The target was diaminopimelate epimerase from Bacillaceae: MNYLFHFETMKVVMIMKEEYRFRFQVHKVEESGDEYQSRDVTVFARIYNNKKDLICEGLFRVRFNAIGIYPFPADVAELISSKHLQRLLLMELKRYIKPQRKYLTPGEYKPVW

The starting binder was this antibody Fv: VH: QVQLVQSGAEVKKPGSSVKVSCKASGYTFNSNAISWVRQAPGQGLEYLGIIFPSIGIANYNEKFKGRVTITADKSTSTAYMELSSLRSEDTAVYYCARRSSSEDGSGPGLDVWGQGTMVTVSS VL: DVVMTQSPLSLPVTLGQPASISCRSSQSLSDDGEFIQLYWFQQRPGQSPRRLIYEVSNRDSGVPDRFSGSGSGTDFTLKISRVEAEDVGVYYCMQSGPLLLTFGQGTKLEIK

The predicted pose of the binder on its target:
Amino acid sequence: MNYLFHFETMKVVMIMKEEYRFRFQVHKVEESGDEYQSRDVTVFARIYNNKKDLICEGLFRVRFNAIGIYPFPADVAELISSKHLQRLLLMELKRYIKPQRKYLTPGEYKPVW
Amino acid sequence: QVQLVQSGAEVKKPGSSVKVSCKASGYTFNSNAISWVRQAPGQGLEYLGIIFPSIGIANYNEKFKGRVTITADKSTSTAYMELSSLRSEDTAVYYCARRSSSEDGSGPGLDVWGQGTMVTVSS
Amino acid sequence: DVVMTQSPLSLPVTLGQPASISCRSSQSLSDDGEFIQLYWFQQRPGQSPRRLIYEVSNRDSGVPDRFSGSGSGTDFTLKISRVEAEDVGVYYCMQSGPLLLTFGQGTKLEIK
Repeated sequence: MNYLFHFETMKVVMIMKEEYRFRFQVHKVEESGDEYQSRDVTVFARIYNNKKDLICEGLFRVRFNAIGIYPFPADVAELISSKHLQRLLLMELKRYIKPQRKYLTPGEYKPVW
Repeated sequence: QVQLVQSGAEVKKPGSSVKVSCKASGYTFNSNAISWVRQAPGQGLEYLGIIFPSIGIANYNEKFKGRVTITADKSTSTAYMELSSLRSEDTAVYYCARRSSSEDGSGPGLDVWGQGTMVTVSS
Repeated sequence: DVVMTQSPLSLPVTLGQPASISCRSSQSLSDDGEFIQLYWFQQRPGQSPRRLIYEVSNRDSGVPDRFSGSGSGTDFTLKISRVEAEDVGVYYCMQSGPLLLTFGQGTKLEIK
């Protein structure tokens, strides 16, 4: 039973006077086809500000392999104008994927929300 | 001013396909999703699917899976919806609508709609 | 799959009187973070749908303040405090998940 791999996490990041909350879920996992046997995870994200407004939602890719975890900066830059928020999202995507790596097998993942 | 302009009305025979275009202007096309919704005469709104142009991924209402294909052309800021194996029940007005996914506008959801494209399927 | 159920489906109203439209979801929408992704649309005769309310209760620009939205969990309401002639049309609620959107059946508002 793989329902634990679809667990959604609300994250609150407090930096200076800003507070963002992130909600992630895995949409799908694919083999990247590169020489490092990487996998590409497509993550659906919702981002809320400290006033609880939904300010961004979209799909973001994260590549992982035996060496590391590499969110795609271009995917983030296309949807988010704030450089500060871009850096936070890249960091949170990496943190989200890291503990799940051995469970993220190729396939589509049913939305839980 | 944000605008979605759709292709003109179509009359089709059963068993054929139709491809409707939706040209976007006045906003960053790549950073916002486009949804497709249809409305049969005298009926309610029915969701078909969505495209995220930034990474080229589409997702479909299960009811239409296998018959609908949604695509986007970043270079022309145009989304497309193609419905195959047409039946008389597919007679409807087809709408595209922007799903804002960034700080661009008046809030999330389907904030801007195209004018609609009438597709009539008859023998 | 989330099912959205509106009531009533037909709503005849006297000019100047209030109107209330109910929308019920088959699952609680409260799990979608801080703000519920529940929306209201108006479709006037012969026109494309127009968004009225986003995230349960926020009016879009240009929407008169006689329109208000409320609700939580599974139960949501659109109210018009004083119906005017231009309010004739069909009203839809919609929930927005990450990849799937679901509309209610619509409520046709008519002047008696």

Binder residues carry a VH or VL label, and numbering runs sequentially along each chain, without an antibody numbering scheme. All structures and effects here were computed, not measured.

The site centred on a sheet where target F44 and L59 offered a hydrophobic surface among polar residues such as H27, R46 and E57. VH CDR-H1 and CDR-H2 also reached a target helix bearing E78 and L79. VL CDR-L1 lay by target R21 and the K52 to L54 loop.

The first mutant was VL F35W in CDR-L1, where the phenylalanine rested against target K52 and D53. Its predicted effect on binding was neutral, so the start remained the running best. The tryptophan kept target K52 but lost D53, suggesting that a larger ring had little to gain on this charged loop.

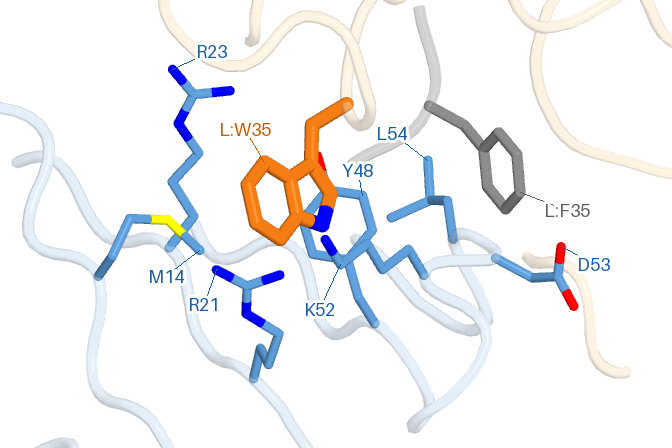
VL F35W near target Y48, K52 and D53, with the old side chain gray, the new one orange and target residues blue. Here and below, any dashes link polar atoms that lie close in one sampled model; the text counts only contacts that most of the models share.

Next came VL D32N, at a CDR-L1 aspartate with no lasting target contact. Predicted affinity stayed level, and the swap was dropped. The asparagine only grazed target M14. Elsewhere, VL V2 and Q95 met target W113, and VL P98 met target P111, without evident benefit.

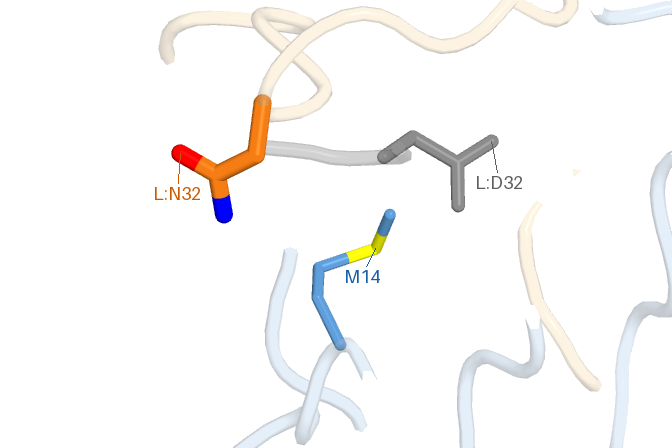
VL D32N beside target M14, with the old binder laid onto the new pose.

VL P98L replaced a CDR-L3 proline that sat against target Q25, F44 and W113. Modelled binding was preserved, and the running best stood. The leucine kept target Q25 and F44 and traded W113 for P111, while VL V2 and Q27 picked up target W113. This looked like an even exchange of contacts.

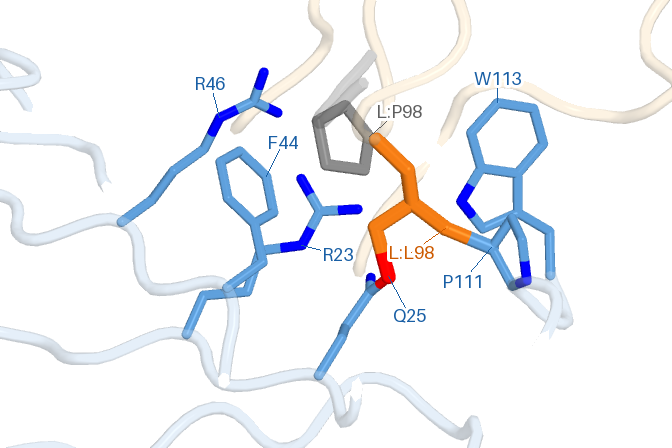
VL P98L among target Q25, F44, P111 and W113.

VL L99F changed the neighbouring leucine, which touched target H27. The predicted effect was favorable, and this mutant became the running best. The phenylalanine kept target H27 and also reached L59 and P111. VL P98 gained target P111 too, while VL E34 lost target Y48. The larger ring probably helped by extending onto the sheet's hydrophobic patch, since reaching target P111 had not been enough in earlier mutants.

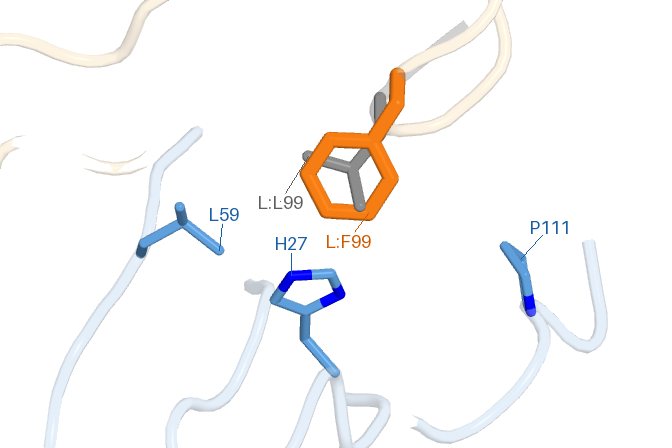
VL L99F with target H27, L59 and P111.

On that background, VH I55F altered a CDR-H2 isoleucine lying against target L59 and R61. Predicted affinity fell, so the isoleucine stayed. The phenylalanine retained those partners and added target D75, so the contacts alone did not explain the loss. A rigid ring may have fitted poorly beside these charged side chains.

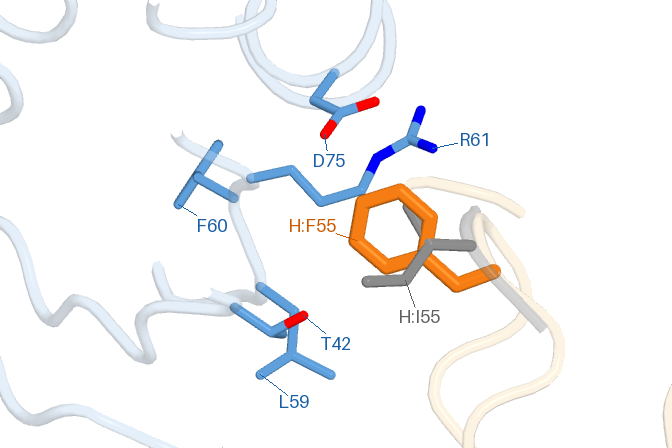
VH I55F with target L59, R61 and D75.

VH S31A removed the hydroxyl from a CDR-H1 serine that leaned on target L79. Computed binding was essentially unchanged, and the swap was not kept. The alanine only brushed target E78 and L79. VH S101 gained contact with target E57, while VH S102 lost a hydrogen bond to the target L54 backbone. The hydroxyl seemed to contribute little overall.

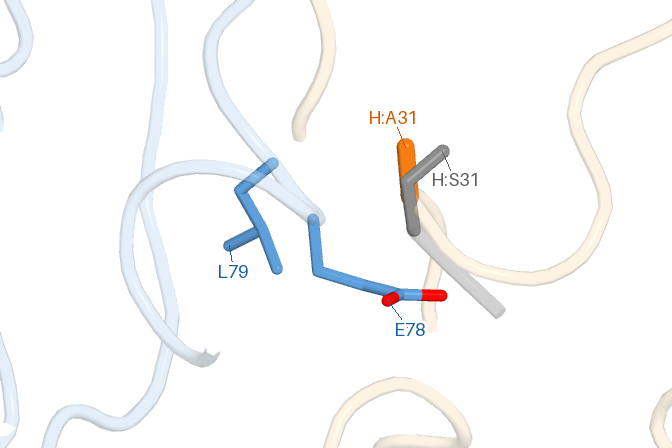
VH S31A beside target E78 and L79.

VH F52M replaced the CDR-H2 ring that covered target F44 and L59. The predicted effect was strongly unfavorable, and the swap was rejected. The mutant could not be placed reliably on the target, so there were no new contacts to interpret. Methionine is hydrophobic too, but its flexible chain probably could not replace a broad aromatic face on this patch.

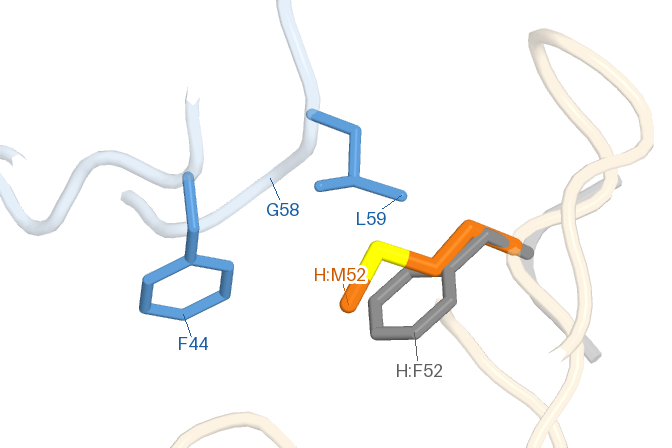
VH F52M with target F44, G58 and L59.

VH S54E changed a CDR-H2 serine tucked against target E78. The result was a large loss of predicted affinity, and the serine stayed. No trustworthy binding pose emerged. Judging from where the serine sat, glutamate likely brought both extra bulk and a repelling charge up against target E78.

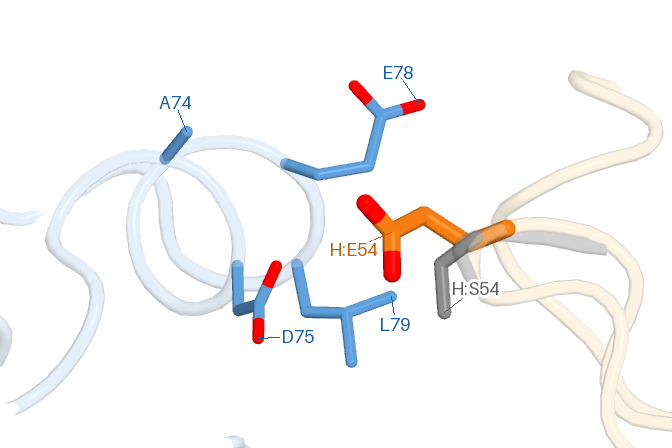
VH S54E near target D75, E78 and L79.

VL G33D put an acid in place of a CDR-L1 glycine that had no consistent target partner. Predicted binding held steady, leaving the running best as it was. The aspartate found no regular partner either. Basic target residues were in the neighbourhood, but proximity without a salt bridge apparently offered little.

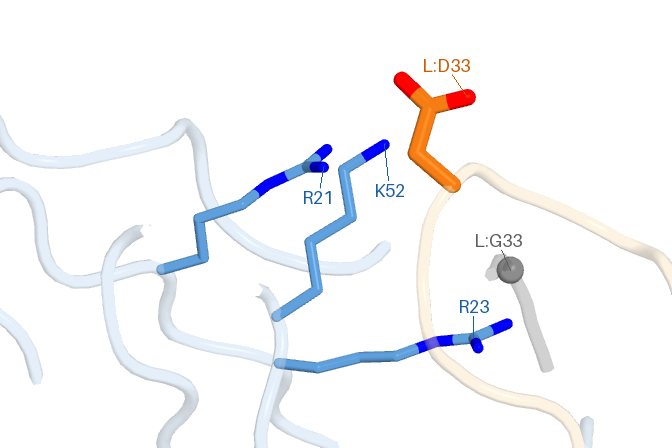
VL G33D with target R21, R23 and K52.

VH N30D altered a CDR-H1 asparagine that lay against target E78 and hydrogen bonded to it. The computed effect on binding was unfavorable, so the asparagine was retained. The aspartate still touched target E78, but the hydrogen bond was gone and like charges now sat close together. The side chains are nearly the same size, so replacing a donor with a negative charge was the likely cause.

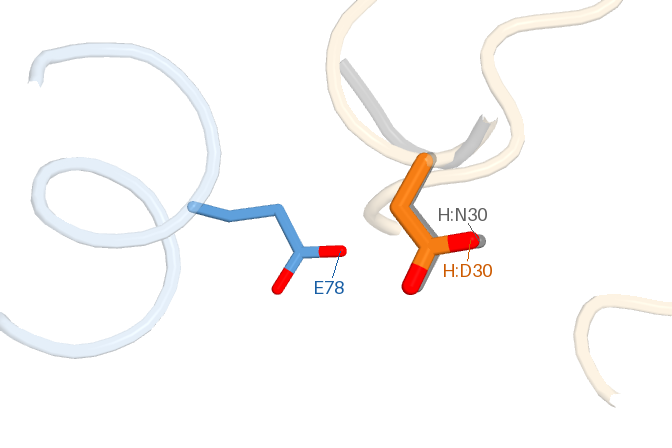
VH N30D beside target E78.

VH S31T returned to the serine on target L79, this time adding a methyl group. Predicted affinity was on a par with the running best, and the swap was left out. The threonine kept target L79, while VH E103 lost a hydrogen bond to target S81. The extra methyl seemed tolerated but reached nothing new.

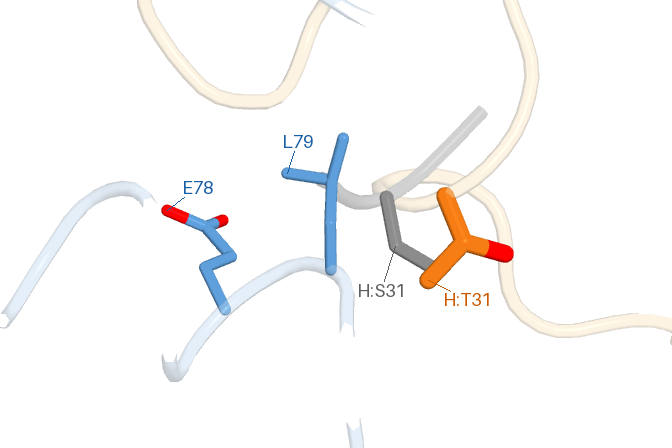
VH S31T with target E78 and L79.

VH S31K gave that same serine position on target L79 a long, basic side chain. Modelled binding improved, and the swap joined VL L99F in the running best. The lysine maintained contact with target L79 and hydrogen bonded to target S81. Its reach, and perhaps its positive charge near target E78, could explain why it helped where alanine and threonine had not.

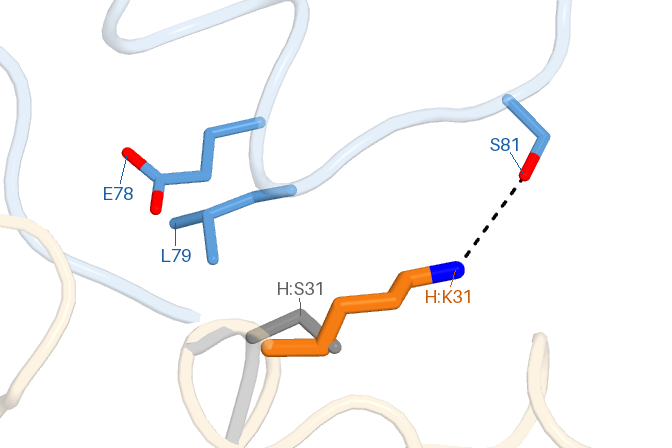
VH S31K with target E78, L79 and S81.

VL F35V shrank the CDR-L1 phenylalanine, which in this running best touched target R21, Y48 and K52. The predicted effect was neutral, and the phenylalanine stayed. The valine kept only target K52, adding a hydrogen bond between their backbones. A salt bridge to target R23 passed from VL D31 to VL E34. Adjustments in the loop may have offset the lost ring contacts.

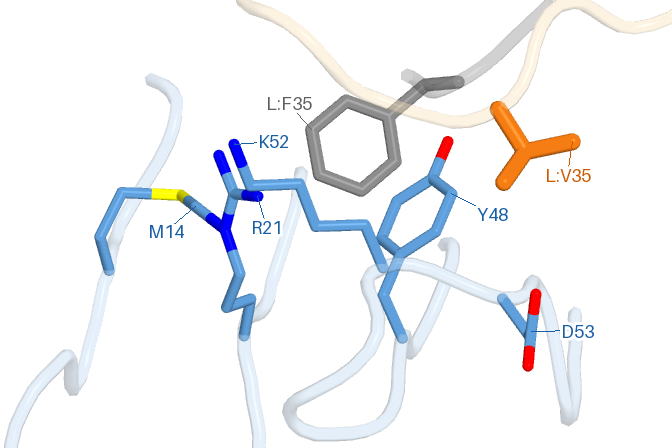
VL F35V near target R21, Y48 and K52.

VL F35L put leucine in place of the same ring on target R21, Y48 and K52. Predicted affinity was about equal, and the swap was not carried forward. The leucine touched target K52 and D53. Together with tryptophan and valine, this suggested a permissive position where quite different hydrophobic shapes could rest on target K52.

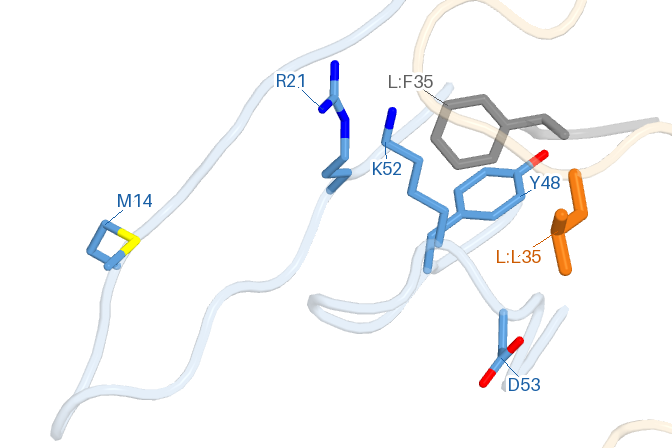
VL F35L near target Y48, K52 and D53.

VH S101T changed a CDR-H3 serine that hydrogen bonded to the backbone of target I55. Binding was predicted to improve, making this the running best. The threonine kept that bond and also nestled against target L54, I55 and C56, so its methyl probably added packing without sacrificing the hydroxyl. VH K31 lost its hydrogen bond to target S81, a reason not to credit the lysine's benefit to that bond alone.

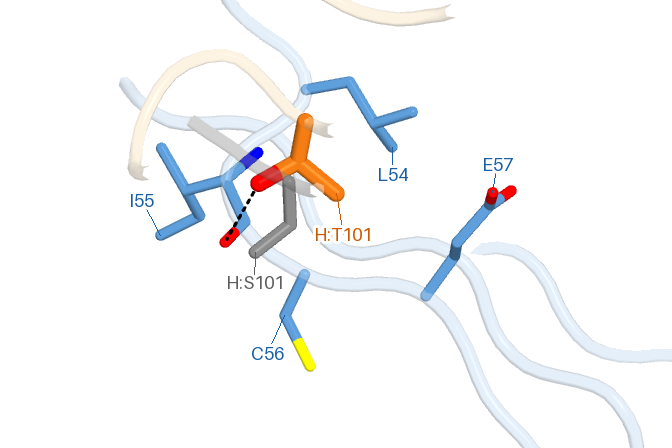
VH S101T with target L54, I55, C56 and E57.

The best design overall combined VL L99F, VH S31K and VH S101T. It had a confidently modelled interface and far better predicted binding than the start: VH: QVQLVQSGAEVKKPGSSVKVSCKASGYTFNKNAISWVRQAPGQGLEYLGIIFPSIGIANYNEKFKGRVTITADKSTSTAYMELSSLRSEDTAVYYCARRSTSEDGSGPGLDVWGQGTMVTVSS VL: DVVMTQSPLSLPVTLGQPASISCRSSQSLSDDGEFIQLYWFQQRPGQSPRRLIYEVSNRDSGVPDRFSGSGSGTDFTLKISRVEAEDVGVYYCMQSGPFLLTFGQGTKLEIK

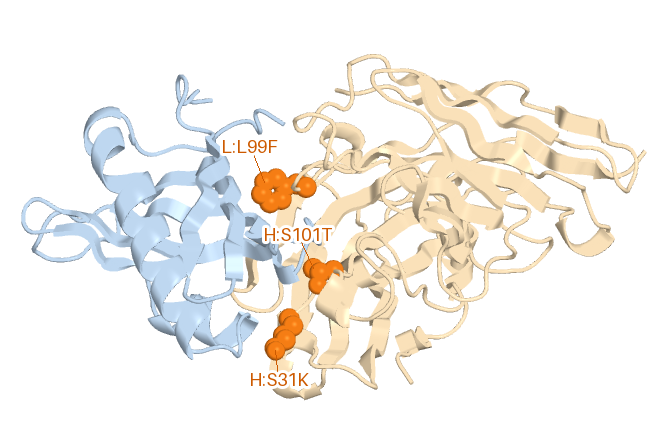
The whole final complex, with the target pale blue, the binder pale orange and side chains that differ from the start as orange spheres.

For this target, the predictions favored aromatic side chains at VH 52 and VL 99, covering target F44 and L59, with isoleucine preferred to phenylalanine at nearby VH 55. At VH 101 they favored threonine, which could both bond to the target backbone and pack around it. Along the target helix, they favored a hydrogen bond donor at VH 30, a long basic residue at VH 31 and a small neutral one at VH 54.

Salt bridges also featured in the final model, including VH R99 to target E57, VL D31 to target R23, and VL E34 to target R21 and K52, though no swap tested those binder positions. The swaps at VL 32, 33, 35 and 98 made little predicted difference. What the predictions argued against was losing the ring at VH 52, adding one at VH 55, or placing an acid at VH 30 or VH 54, next to target E78.